Researcher: The target is a plasmid stabilization protein from Chitinophagaceae: MIKRKVTWTKSAIRQFNAAIEYIRQDSPHNAEKVKEKILEKVGALADDKVVHRKDPYKKDNDGHYLYFEVLKYRVVYYAEPGEVFIIRLRHTSMNPKNY

The starting nanobody, numbered sequentially along its chain, is: QVQLVESGGGLVQPGGSLRLSCAASGFTFSSDAILAMGWFRQAPGQGLEAVAAIYGYSGSTYYADSVKGRFTISRDNSKNTLYLQMNSLRAEDTAVYYCAAERLTAYNYGGLETYWGQGTLVTVSS

Here is the predicted structure of the unmutated complex.
């Protein structure tokens, strides 16, 4: 398995933390499940054979902005040889924003 | 290296008070990467119970029902220290108290790490 670095941007960290805190107020059990699933999918990006689709909300996407969905969260990452950056995390029910 | 060191435990009579401290090194509690920080306890023969937490994004607090109104979690960012003020202590509060923090690491393949202190014993007995 060829590994690549997986790095969270500051903005994505804040979005992840806000999402998990929100869920914890309603259901601590569900929050832990969602947390574990998001982190599992993000950790899988360390394998450079993992392929996802281009993010349609990224303006002028050169093919480096990719996304996946897990448990109603959309996670966007920027992919380079040897490294991926987690750049955006939003609940799928939120109004999409171009960026 | 990351380290959490608890202090302030000891023997106290029912109705008494203690303040636990947790000094962090190797990271800061104020970092955006900290999802949550808090206190857990384990009584003899029991599982681990979450006692109190501060959430890293909002700064809002959580308390277990068993300690609401009696315990207060706080932090002092200038000292990089987390506190648990425990008032109106009861025999059932007897436990080893652990400080913990959840941190996203930049190069841990997108992983969340939980750091734990070694624990400090609180005994509530007449």

Modeller: All structures and shifts in binding discussed here are computed predictions, unconfirmed by experiment.

Researcher: What does Y109W do in the binder's CDR3? The starting complex is too uncertain to say what the tyrosine touches.

Modeller: Predicted stability is essentially unchanged. The nanobody still has no reliable placement on the target, so the starting sequence remains the working design.

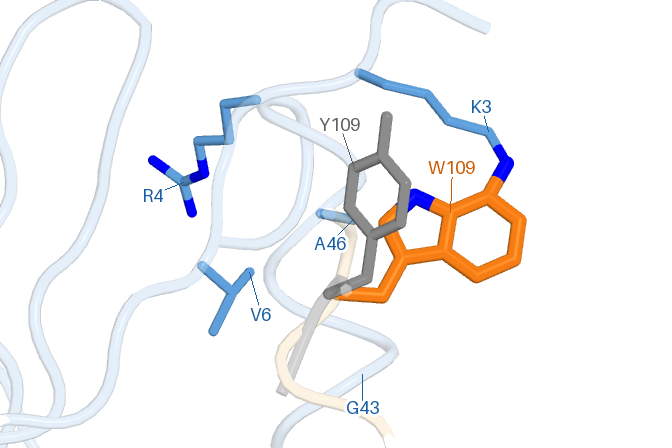
Y109W with target K3, R4, V6, G43 and A46; the old side chain is gray, the new one orange and target residues blue. These views use one predicted model apiece and draw its polar contacts as dashes; only those that persist from model to model count as bonds in the text.

Researcher: What about R103H with A106V, also in CDR3 and without reliable starting contacts?

Modeller: The pair is predicted to stabilize the complex and is kept. Binder V106 forms a backbone-to-backbone hydrogen bond with target strand residue W8 and packs against W8 and I13, while binder H103 has no consistent partner. Valine's branched, nonpolar side chain may help anchor the loop beside the strand, though neither mutation is assessed alone.

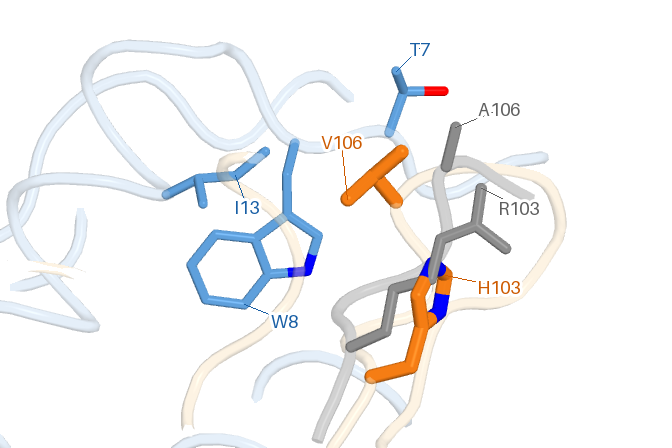
A106V and R103H with target T7, W8 and I13.

Researcher: In CDR2, S58 hydrogen-bonds to target E21 through both side chain and backbone. How does S58Y fare?

Modeller: It is predicted to stabilize the complex and joins the working design. Tyrosine keeps the backbone bond and rests on target A18 and E21, probably covering more of that helix than serine can. Other contacts shift too: binder G59 replaces G56 in bonding to E21, and binder I34 gains a backbone bond to target N17.

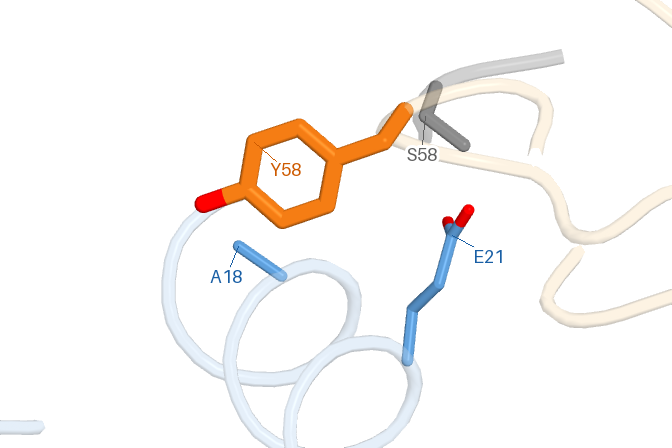
S58Y beside target A18 and E21.

Researcher: And T105R with G110F? In CDR3, T105 only grazes target W8, and G110 grazes V6 and W8.

Modeller: Together they are predicted to stabilize the complex, so both carry forward. The arginine still only brushes W8, and the phenylalanine finds no lasting contact. However, binder Y109 moves from target K3 and R4 onto V6 and W8, pairing backbones with V6. The benefit may come from reshaping the loop, but cannot be assigned to either mutation.

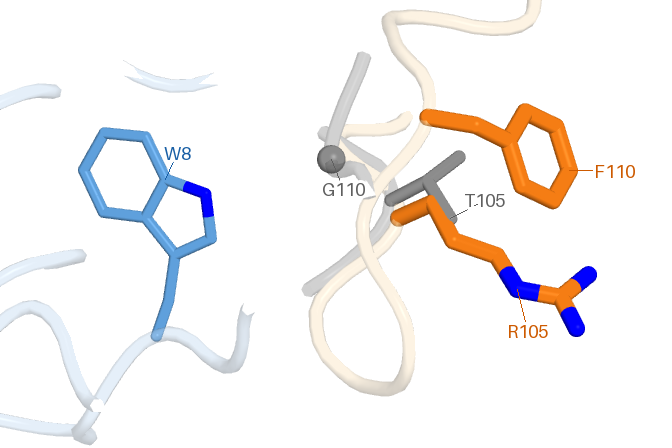
G110F and T105R with target W8.

Researcher: F29 in CDR1 has no regular contact with the target. What happens with F29L?

Modeller: The prediction hardly moves, and F29 stays. Leucine makes no regular contact either, suggesting that this position lies outside the interface.

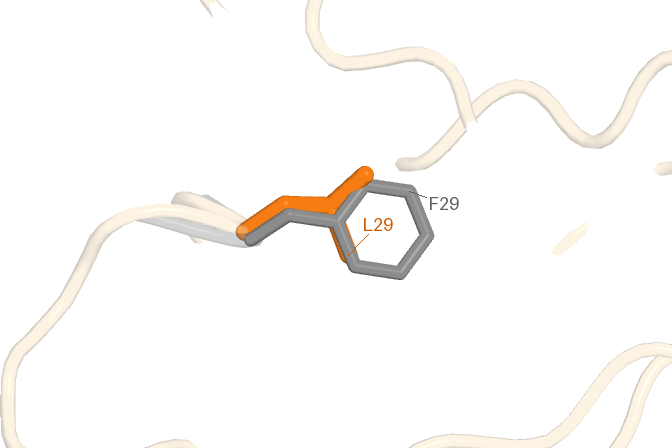
F29L, with no target residue near enough to draw.

Researcher: CDR3's N108 lies against target K5 and pairs backbones with V6. What does N108G do?

Modeller: It is predicted to destabilize the complex greatly and is set aside. Glycine scarcely reaches V6, and binder Y109 loses its V6 bond and its packing on V6 and W8, although binder F110 gains target L39 and G43. In this sequence context, glycine's flexibility may let the loop slip off the strand.

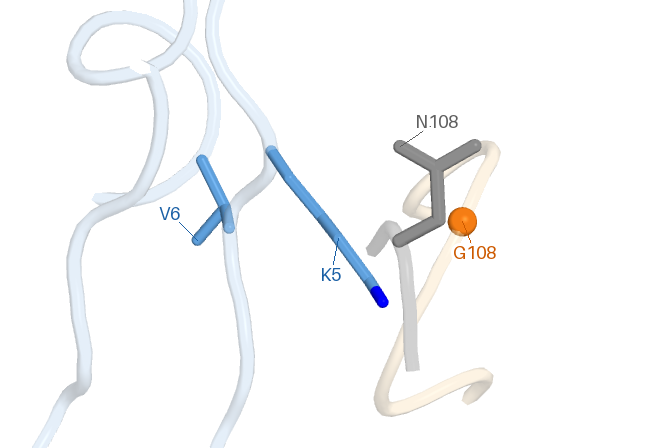
N108G with target K5 and V6.

Researcher: How about Y57F in CDR2? The tyrosine touches target R14, N17 and A18, and its backbone bonds to E21.

Modeller: The variant is predicted to be about as stable, so the working design keeps Y57. Phenylalanine preserves all those contacts, which suggests the hydroxyl adds little.

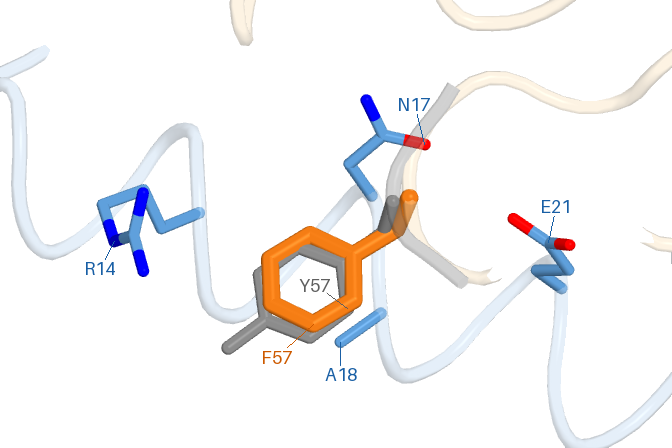
Y57F among target R14, N17, A18 and E21.

Researcher: L112 in CDR3 sits against target K35 and L39. What follows from L112V?

Modeller: Stabilization is predicted, and valine is adopted. It touches only L39, while binder E102 now packs against target K35. The shorter side chain may leave room for that oppositely charged pair to settle together.

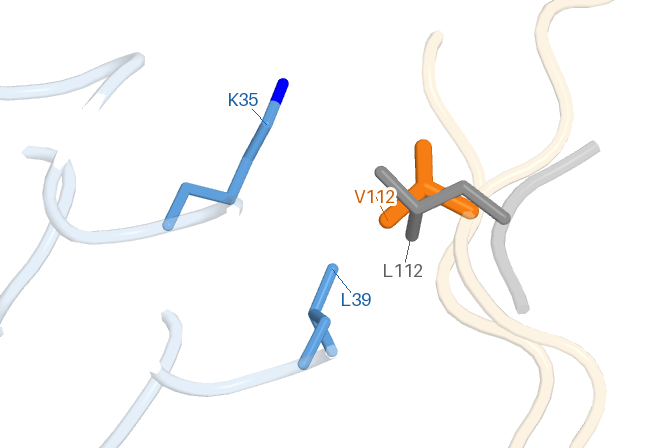
L112V beside target K35 and L39.

Researcher: Binder Y109 now touches target V6, W8, L39, V42 and G43, and hydrogen-bonds to the backbones of V6 and L39. What about Y109L?

Modeller: It comes out roughly neutral for predicted stability and is not kept. Leucine only skims V6, and binder E102 loses its packing on target K35, while binder F110 gains target G43. The contacts do not explain why so much loss costs so little.

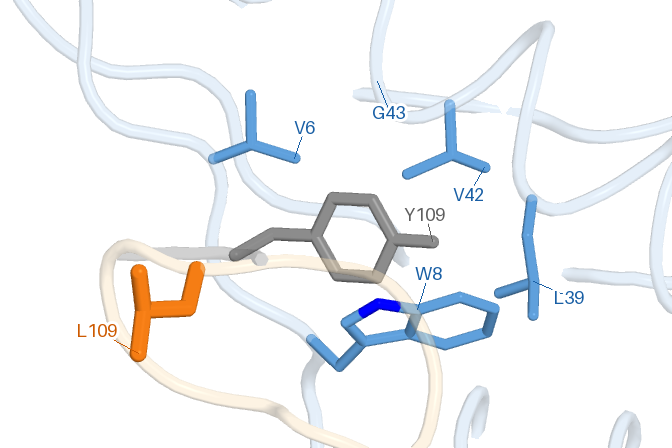
Y109L with target V6, W8, L39, V42 and G43.

Researcher: Suppose Y57F comes with E102D. Binder Y57 has the same partners as before, while E102 in CDR3 forms salt bridges with target R24 and K35, near the like-charged E32.

Modeller: This variant is predicted to destabilize the complex and is dropped. Binder F57 retains its contacts, but D102 has no steady partner and V112 leaves target L39. Since Y57F alone is neutral in an earlier design, E102D is the likelier cause: aspartate may be too short to reach the positive charges.

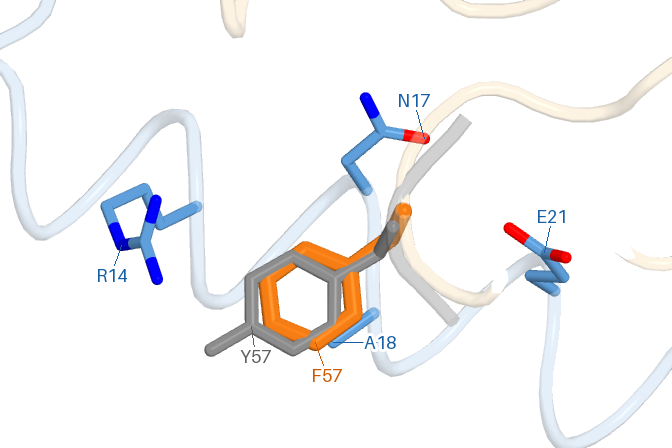
Y57F with target R14, N17, A18 and E21.

Researcher: What does Y109N do, with the binder's tyrosine still spanning the target's V6 strand and L39 helix?

Modeller: No appreciable change in stability is predicted, and tyrosine stays. Asparagine just brushes target V6 and W8; binder Y107 gains packing on target K5, while binder E102 loses it on K35. As with leucine, the ring appears dispensable in this working design.

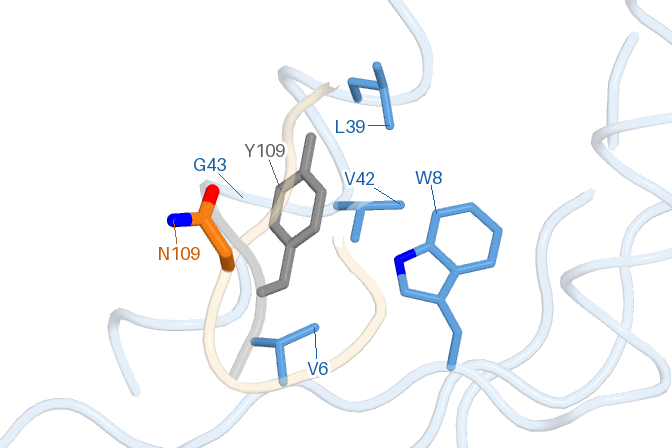
Y109N with target V6, W8, L39, V42 and G43.

Researcher: And N108G in the current working design? Binder N108 still touches target K5 and bonds to V6.

Modeller: Here it is predicted to stabilize the complex, and it is carried forward. Glycine keeps the V6 backbone bond, and binder Y109 gains target K3 and R4. In CDR1, D32 shifts its packing from target R14 to I13, while I34 and L35 release target N17. Only L112V separates this from the earlier N108G variant, so glycine's freedom seems useful when the surrounding loop can keep the strand pairing.

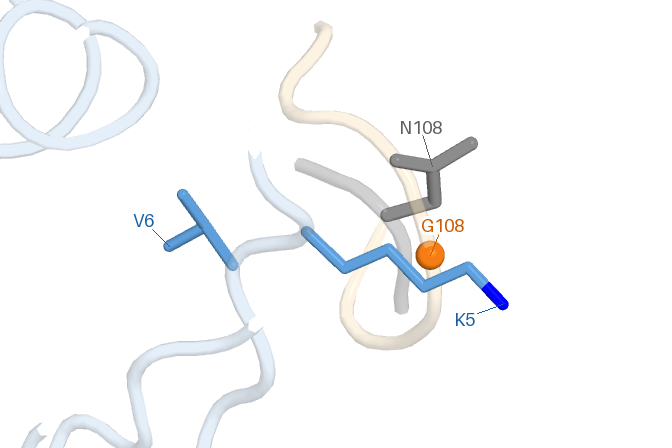
N108G beside target K5 and V6.

Researcher: With binder G108 bonded to the backbone of target V6, what comes of G108Y?

Modeller: Destabilization is predicted, so glycine remains. Tyrosine leans on target K5 but loses the V6 bond, binder Y109 leaves target K3 and R4, and the CDR1 contacts revert. A side chain here may obstruct the loop shape that glycine allows.

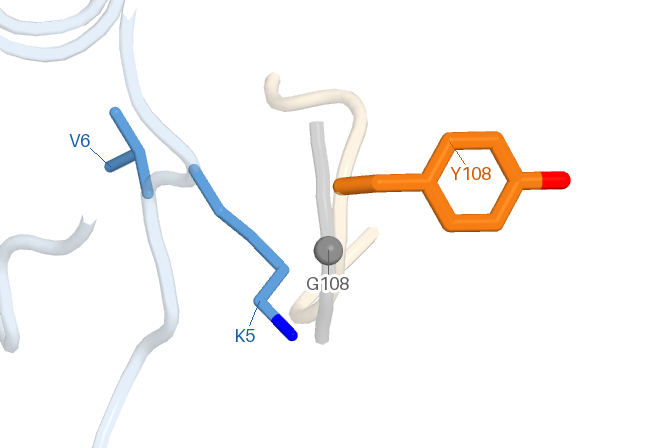
G108Y with target K5 and V6.

Researcher: How does Y58I fare with L104Y? Binder Y58 covers target A18 and E21, and CDR3's L104 touches target W8.

Modeller: The pair is predicted to destabilize the complex severely and is discarded. The binder's placement becomes too uncertain to read contacts. Losing the ring on the helix or crowding W8 could each contribute, but their effects cannot be separated.

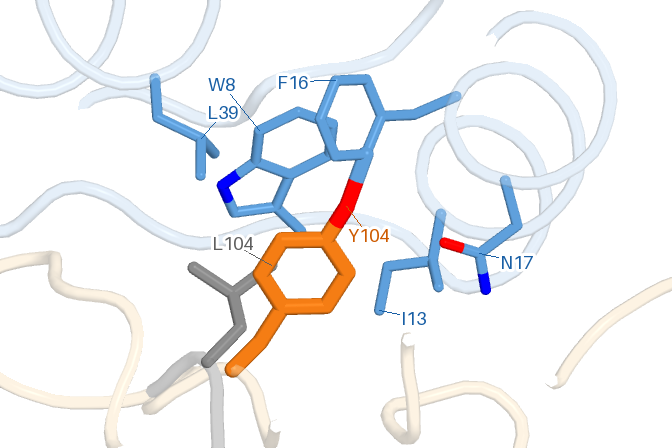
L104Y with target W8, I13, F16, N17 and L39.

Researcher: What about V106T with Y109N? Binder V106 holds target W8 and I13, while binder Y109 lies along target K3, R4 and K5.

Modeller: They are predicted to destabilize the complex, and neither is kept. Threonine retains valine's packing and backbone bond, but asparagine has no lasting contact and binder G108 loses its bond to target V6. The tyrosine may matter more now that it neighbours glycine, or threonine's hydroxyl may suit the nonpolar patch poorly.

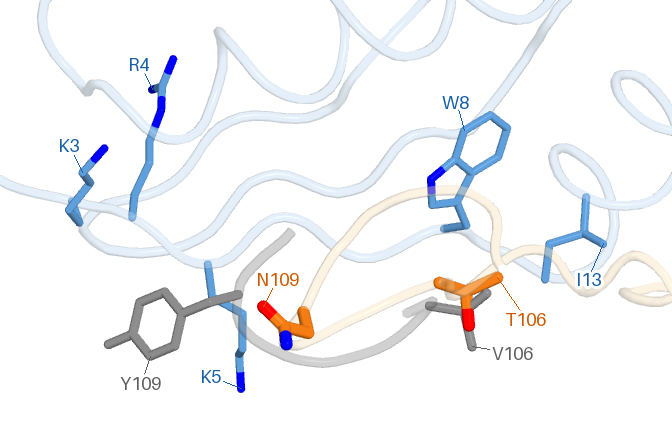
V106T and Y109N with target K3, R4, K5, W8 and I13.

Researcher: And R105W with Y109D? Binder R105 lightly touches target V6 and W8, and binder Y109 rests on target K3 through K5.

Modeller: A large destabilization is predicted, leaving the working design as it is. Neither new residue engages the target consistently. Aspartate's charge apparently cannot replace a ring's packing along those basic side chains, although the tryptophan may share the blame.

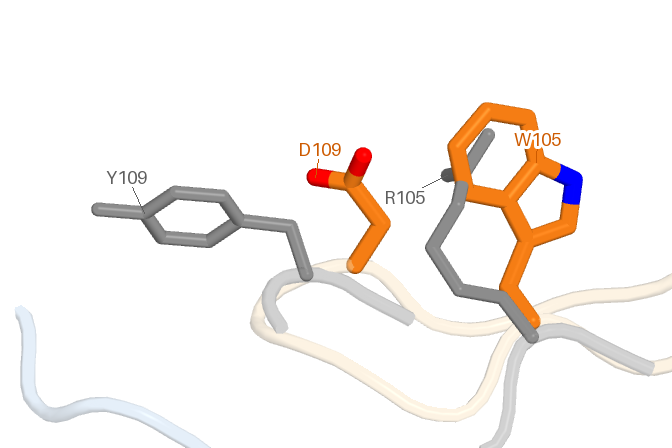
Y109D and R105W, with the old binder overlaid on the new pose and no target residue close enough to draw.

Researcher: What does G108E do, given the binder glycine's backbone bond to target V6?

Modeller: It is predicted to destabilize the complex and is not adopted. Glutamate keeps that bond and touches target K5, but binder Y109 loses K5 and binder F110 loses V6. The bond alone thus seems insufficient; as with tyrosine, a side chain may disturb its neighbours' packing.

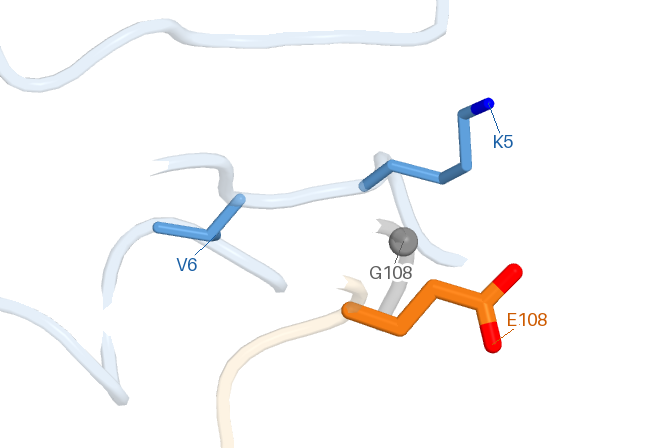
G108E with target K5 and V6.

Researcher: Which design comes out best overall?

Modeller: The one carrying S58Y, R103H, T105R, A106V, N108G, G110F and L112V. Its interface is confidently modelled, and its complex is predicted to be far more stable than the starting one: QVQLVESGGGLVQPGGSLRLSCAASGFTFSSDAILAMGWFRQAPGQGLEAVAAIYGYYGSTYYADSVKGRFTISRDNSKNTLYLQMNSLRAEDTAVYYCAAEHLRVYGYFGVETYWGQGTLVTVSS

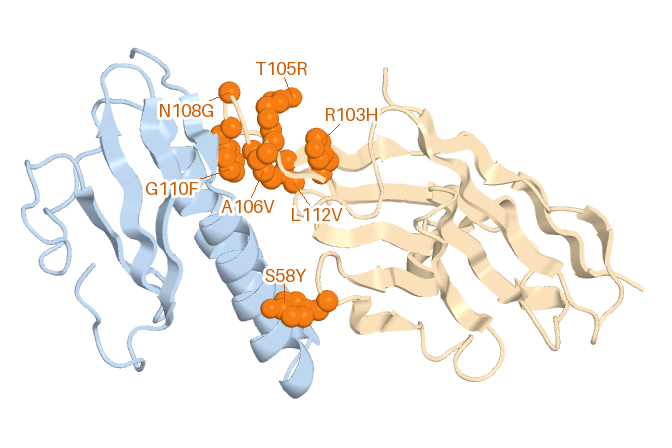
The whole final complex, with the target pale blue, the binder pale orange and side chains that differ from the start as orange spheres.

Researcher: What does this target want from a binder?

Modeller: The predictions favor a CDR3 that pairs backbones with the target strand, binder V106 with target W8 and binder G108 with target V6. Nonpolar side chains surround that pairing: binder L104 and V106 cover W8, and binder F110 meets target V6, L39, V42 and G43. Binder Y107 and Y109 lay their rings on target T7 and on K3 through K5, respectively.

On the target helices, the favored binder has aromatic rings at 57 and 58 against target R14, N17, A18 and E21. Acidic groups complete the fit, with binder D32 meeting target R14 and a full-length glutamate at binder 102 reaching target K35.

The predictions argue against shortening that glutamate and against the paired changes at binder 58 and 104, 106 and 109, or 105 and 109. At binder 108, they favor glycine over asparagine, tyrosine or glutamate when 112 is valine, but strongly disfavor it when 112 is leucine, so those positions are best chosen together.